Side-chain swaps in a nanobody against Glutaredoxin 4

The target is Glutaredoxin 4: MSTTIEKIQRQIAENPILLYMKGSPKLPSCGFSAQAVQALAACGERFAYVDILQNPDIRAELPKYANWPTFPQLWVDGELVGGCDIVIEMYQRGELQQLIKETAAKYKSEEPDAE

The starting nanobody, numbered sequentially along the chain, is: QVQLVESGGGLVQAGGSLRLSCAASGFTVITKRMGWYRQAPGKQRELVAAIRFVVNIEYADFVEGRFTISRGNAKNTVYLQMNSLSVEDTAVYYCATLPSRFRPDEYSYWGQGTQVTVSS

Computed backbone of the complex, before any changes:
């Protein structure tokens, strides 16, 4: 197992809502990443991202690992949701909002608040 | 409260088709890994098909391309289209939620089942 694959596995395990994208949420580098991150951000929950332009090892390996050839890639609860077209379609149907809120609640409720 | 209600079972001749439905309440089906299981008399309950999101679909080997799992999100329902049925497909079919990848102890909700009987 490559070191990059181990990094990807750790990223998806540690981040319940994770977007692999070109650029960052503040400065997306392509229109597909811009649309996906805009829809995800509108769901109102925290998420992690990886800028694959700054991570060329991940850019090369993730498509093979995921069996999904393009970016962006949204990963939720350790599983690939899809790319830009799927994310936008789910947002327009109200499905992405429900998924993101339920995921955030699931992982938040399993950690006790600090006293 | 979470509830899963199966329907669409019945008696069908070999070679025929049935469409099973699983209506969910208390949660949105897109947010869970959903599956169809079956149990024939005297046998262990076995996975038939599972679905989560768009690309995460799996089938048991015995399905051999004959069954299709799908989702109707507007009706909050999961379907199992069963074609080319044989006597060996006779069983009670159950709809269920499956644990998340990183939560193997997550509670699974089960429907009460629907009988499928295939006559020769």

All the structures and binding effects described here are predicted by a model, and none has been measured at the bench.

The first mutant is S100R in CDR3, and predicted affinity decreases sharply. The nanobody's Ser100 hydrogen bonds to target Asp77 and Lys106, while with arginine the model cannot place the nanobody reliably. A small hydroxyl can serve an acid and a base at once, whereas a long cation probably crowds the site and repels Lys106. The starting design remains the parent sequence.

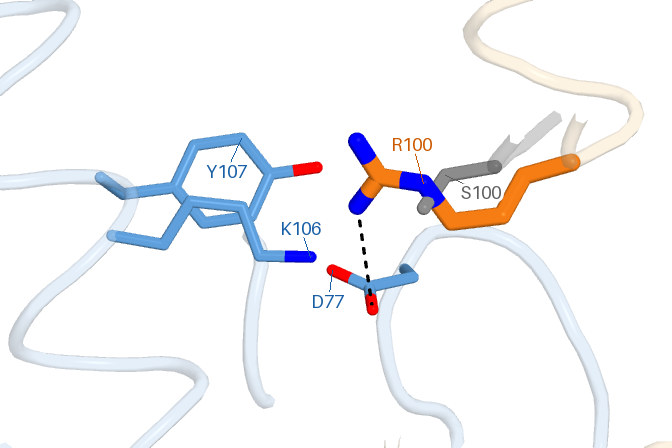
S100R beside target Asp77, Lys106 and Tyr107, with the old side chain in gray, the new one in orange and target residues in blue. Only one of the repeated predictions is pictured each time, with dashes for its possible hydrogen bonds; only those that persist from model to model count as bonds in the text.

R101N, one position along, also sends computed binding far down. The binder's Arg101 lies against target Gly78 and hydrogen bonds to its backbone. Asparagine may be too short to do the same, though the mutant gives no trustworthy pose in which to check. The arginine stays.

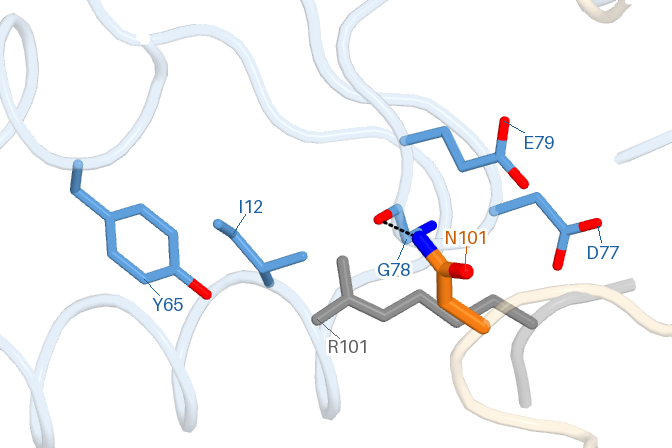
R101N with target Tyr65, Asp77, Gly78 and Glu79.

T28N+F53Y is predicted to stabilize the complex and becomes the parent sequence. In CDR1, Asn28 keeps the hydrogen bond that threonine makes to target Gln98 and also rests against that residue. In CDR2, Phe53 sits on target Glu79, Leu80, Val81 and Leu99. Tyrosine covers much the same patch and adds a hydrogen bond to the backbone of target Val76. Elsewhere, the binder's Arg101 picks up a hydrogen bond to target Tyr65. Keeping the ring while anchoring its tip is a plausible source of the gain, but the swaps arrive together, so neither can take the credit alone.

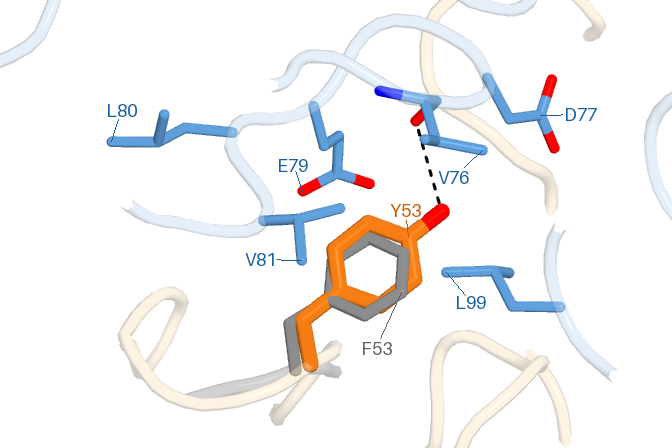
F53Y among target Val76, Glu79, Leu80, Val81 and Leu99.

With F102L+R103M in CDR3, predicted affinity increases, and both swaps are carried forward. Phe102 touches target Ile12, Ala13 and Gly78; leucine gives up Ile12 but adds Asp77 and Tyr107. Arg103 lies against target Tyr107 and forms a salt bridge with Glu110, while methionine lies along Lys106 and Tyr107. Closer nonpolar packing around Tyr107 may outweigh the lost salt bridge, as such bridges are often worth little when exposed to water.

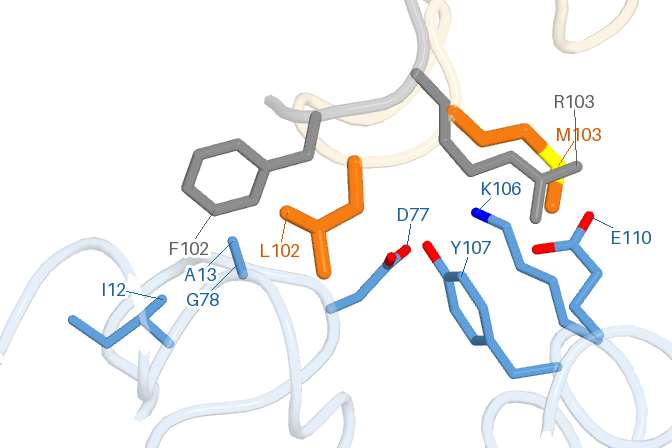
F102L+R103M with target Ala13, Asp77, Gly78, Lys106, Tyr107 and Glu110.

Y53R scores far below the new parent sequence. Arginine still touches target Glu79 and Val81, but loses the tyrosine's contacts with Leu80 and Leu99 and its bond to the Val76 backbone. Next door, the binder's Arg52 lets go of target Asp77, which pairs with the binder's Arg33 instead. Despite the nearby acids, this largely hydrophobic patch seems a poor home for a charge.

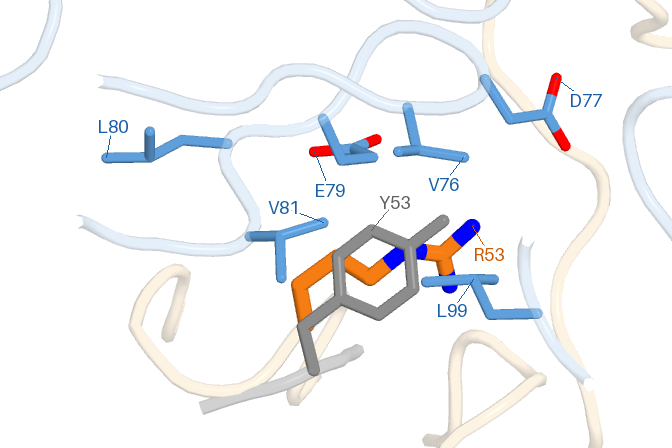
Y53R with target Val76, Asp77, Glu79, Val81 and Leu99.

Computed binding goes down with L102R. Arginine keeps the leucine's contacts with target Asp77, Gly78 and Tyr107, reaches Pro16, and trades packing against Ala13 for a hydrogen bond to its backbone. The binder's Asn28 also stops resting on target Gln98. These contacts do not clearly explain the drop, although stripping water from a charged group could cost more than the new bond returns.

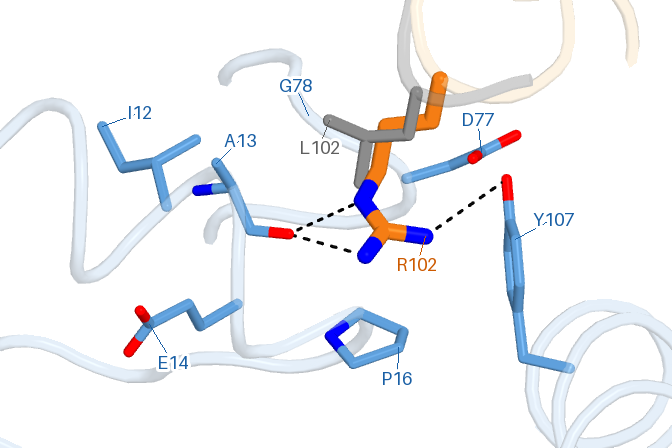
L102R near target Ala13, Pro16, Asp77, Gly78 and Tyr107.

L102Y, at the same position, is predicted to destabilize the complex. Tyrosine retains target Ala13, Asp77 and Gly78 but misses Tyr107. The binder's Ser100 loses its hydrogen bond to target Asp77, and Asn28 and Thr31 in CDR1 no longer pack against target Gln98. A rigid ring may fit less well than branched leucine and nudge the loop out of place.

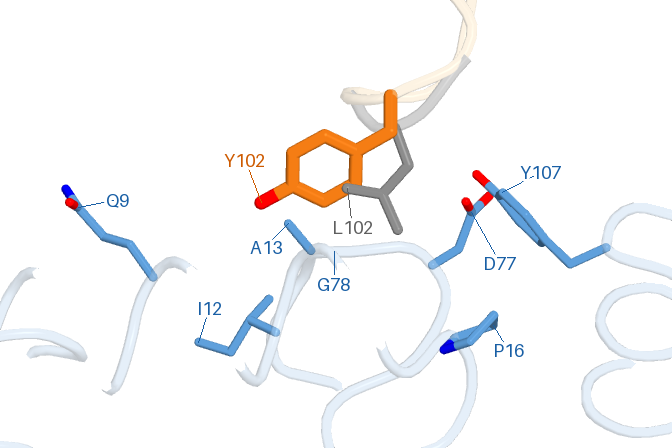
L102Y near target Ile12, Ala13, Asp77, Gly78 and Tyr107.

L102Y+M103R combines that tyrosine with the original arginine at 103, and it scores below the parent sequence. Arg103 regains its salt bridge to target Glu110 and hydrogen bonds to the backbone of Lys106, yet now neither swapped residue lies against target Tyr107. The added polar contacts do not rescue the tyrosine mutant, which fits the idea that covering Tyr107 matters. Leu102 and Met103 stay.

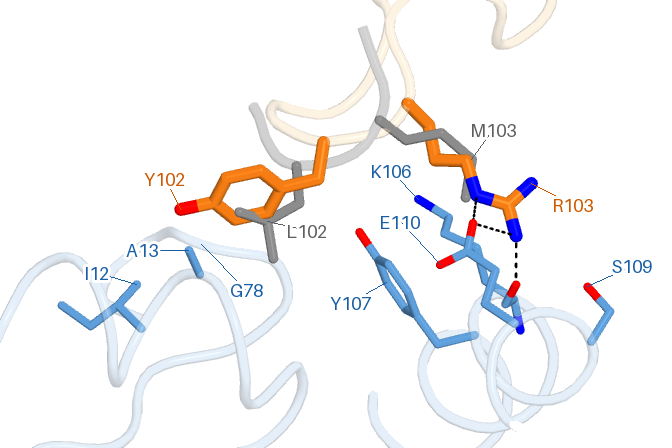
L102Y+M103R with target Ala13, Gly78, Lys106, Tyr107 and Glu110.

Back in CDR2, Y53V brings a large decrease in predicted affinity. Of the tyrosine's partners on the target, valine reaches only Val81, and the hydrogen bond to Val76 disappears. The binder's Thr31 also comes off target Leu99. Being hydrophobic is apparently not enough here: the side chain probably needs the breadth of a ring to span the strand and the neighboring helix.

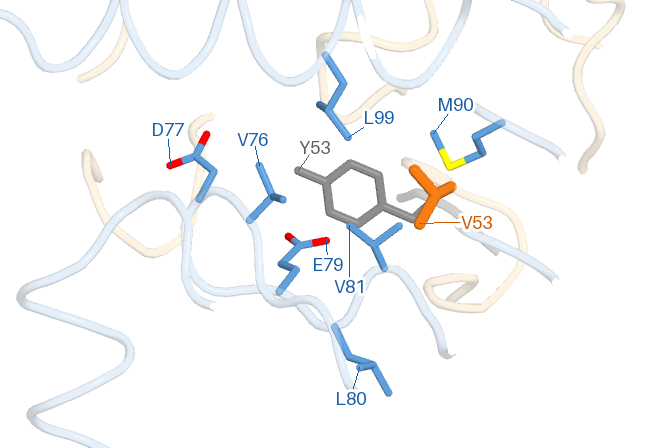
Y53V with target Val76, Glu79, Leu80, Val81 and Leu99.

Predicted affinity also decreases for R52Y. The binder's Arg52 forms salt bridges with both Asp77 and Glu79 of the target, whereas tyrosine only leans on Glu79. The binder's Asn56 gains a hydrogen bond to that glutamate, but its Ser100 loses one to target Lys106. A positive charge between two acids seems worth keeping, even though it sits close to the like charge of Lys106.

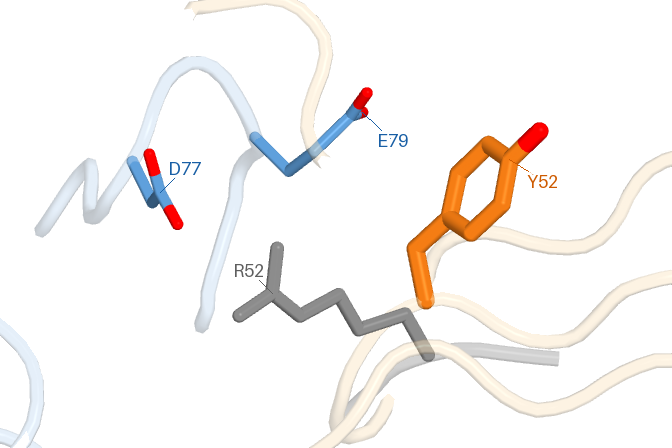
R52Y facing target Asp77 and Glu79.

N56Y, further along CDR2, is predicted to destabilize the complex severely. Asn56 hydrogen bonds to the backbone of target Leu80, and tyrosine replaces that bond with simple packing against Glu79. CDR1 also loses some contact with target Gln98. A short amide is well suited to pairing with an exposed strand backbone, and a bulky ring likely leaves that backbone without its partner.

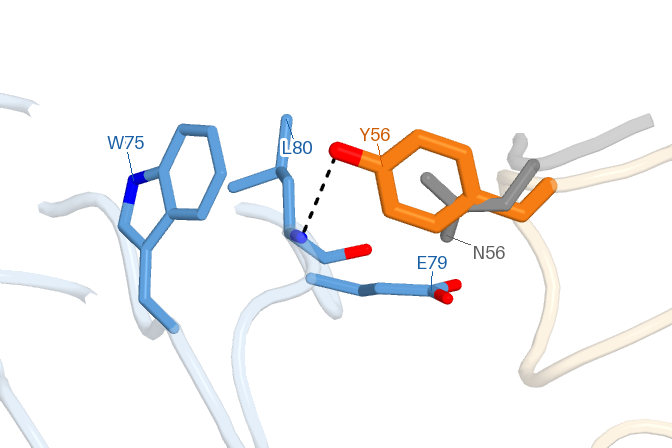
N56Y beside target Trp75, Glu79 and Leu80.

For V55M+L102A, computed binding goes down steeply. In CDR2, Met55 keeps the valine's contacts with target Trp68 and Leu80 and adds Asn67. In CDR3, Ala102 only grazes target Asp77 and Tyr107, giving up most of what leucine covers. The binder also loses the salt bridge from Arg52 to target Glu79 and the hydrogen bond from Asn56 to target Leu80. The cause could be a gap at 102, a displaced CDR2, or both.

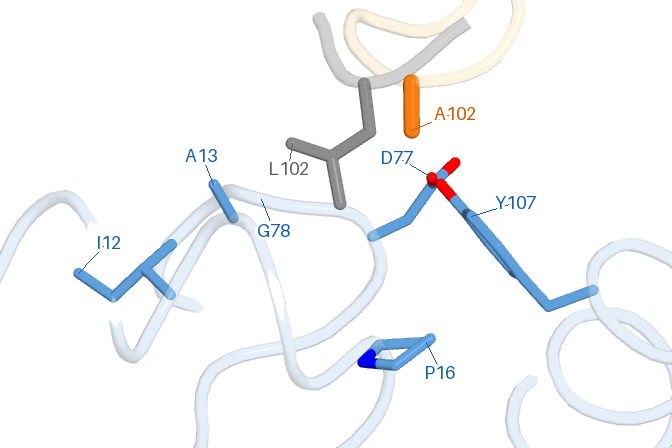
L102A with target Ala13, Asp77, Gly78 and Tyr107.

The mutant R101K+L102W scores far below the parent sequence. In the current parent, the binder's Arg101 forms a salt bridge with target Glu79; lysine carries the same charge but merely brushes Asp77 and Gly78. Trp102 touches target Ala13, Asp77 and Gly78 and, like tyrosine, misses Tyr107. Each swap gives something up, so the blame cannot be divided between them.

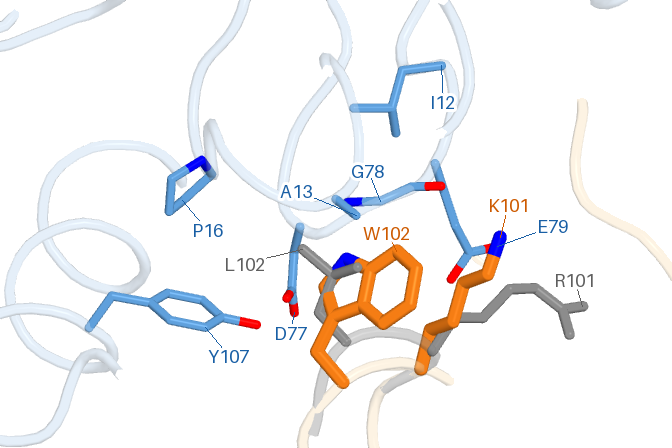
R101K+L102W with target Ala13, Asp77, Gly78, Glu79 and Tyr107.

With N56L+L102K, predicted affinity decreases greatly. The model finds no dependable arrangement of the complex, so only the old contacts offer clues. A leucine side chain cannot replace the hydrogen bond from Asn56 to the backbone of target Leu80, and lysine puts a charge where Leu102 sits against target Ala13 and Tyr107. Either could be responsible, and neither is kept.

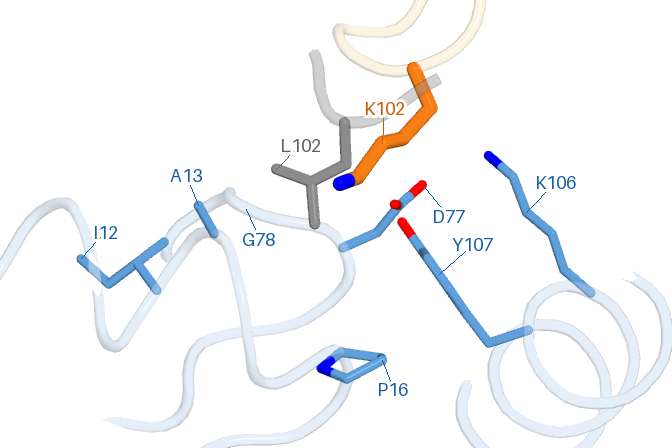
L102K with target Ala13, Asp77, Gly78, Lys106 and Tyr107.

Computed binding goes up with I30F in CDR1, which joins the parent sequence. Ile30 makes only glancing contact with target Met90 and Glu95, while phenylalanine settles against Glu95 and Gln98 on the helix. The binder's Asn28 and Thr31 cede their packing against Gln98. The larger ring probably fills space that isoleucine leaves open, lying on the carbon stems of these polar side chains.

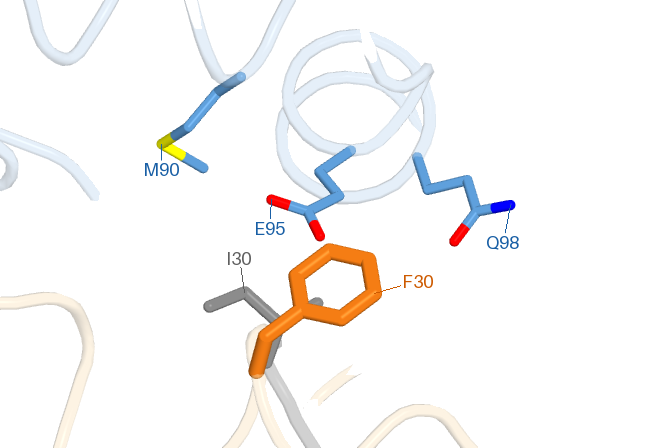
I30F beside target Met90, Glu95 and Gln98.

K32F, in the same loop, is predicted to destabilize the complex strongly and is dropped. Lys32 hardly reaches target Glu102, and phenylalanine makes no consistent contact at all, so the damage looks indirect. The binder's Phe30 shifts from target Glu95 and Gln98 to Met90, and its Ser100 loses the hydrogen bond to target Asp77. A residue at the fringe of an interface may still help position those within it.

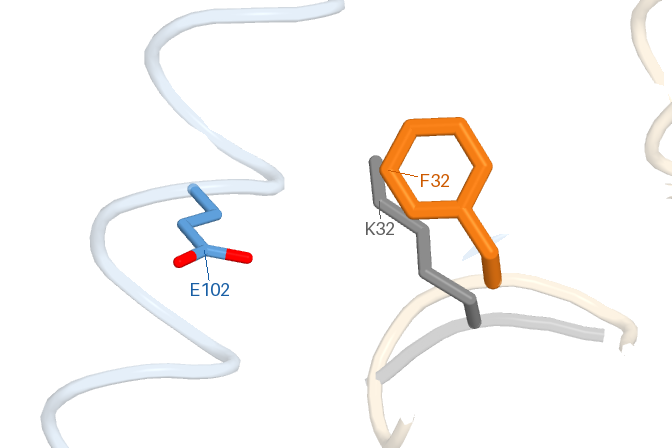
K32F with target Glu102.

The best design overall is T28N+I30F+F53Y+F102L+R103M. It scores far above the starting nanobody, and its interface is predicted with confidence.

Its sequence is: QVQLVESGGGLVQAGGSLRLSCAASGFNVFTKRMGWYRQAPGKQRELVAAIRYVVNIEYADFVEGRFTISRGNAKNTVYLQMNSLSVEDTAVYYCATLPSRLMPDEYSYWGQGTQVTVSS

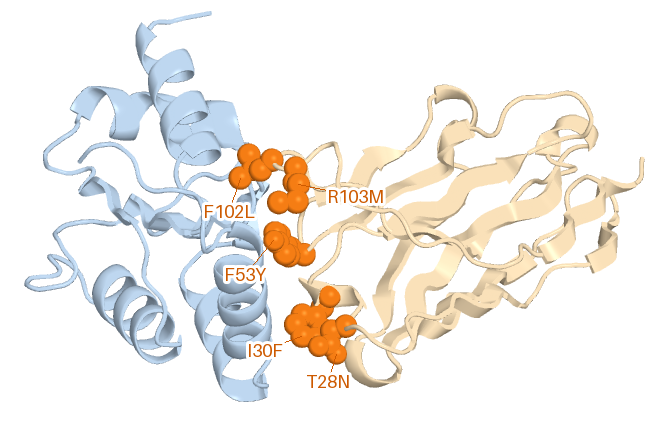
The whole final complex, with Glutaredoxin 4 in pale blue, the nanobody in pale orange and the side chains that differ from the start as orange spheres.

The predictions favor a binder that grips the target from Val76 to Val81 with well-placed polar groups and packs against the helices on either side. In CDR2, that means arginine at 52 for target Asp77 and Glu79, an aromatic ring at 53 across Val81 and Leu99, with tyrosine also reaching the Val76 backbone, and asparagine at 56 for the Leu80 backbone. In CDR3, they favor a small serine at 100 between target Asp77 and Lys106, arginine at 101, and medium-sized nonpolar residues at 102 and 103, where leucine and methionine together cover target Tyr107. In CDR1, they favor phenylalanine at 30 against target Glu95 and Gln98, with the binder's Lys32 left in place.

The swaps to avoid, by the same predictions, are a charged or small residue at 53, a ring at 32, 52 or 56, a long cation at 100, a shorter side chain at 101, and a charge or a large aromatic at 102. A new hydrogen bond or salt bridge is no guarantee of better computed binding here, especially when it comes at the expense of existing packing.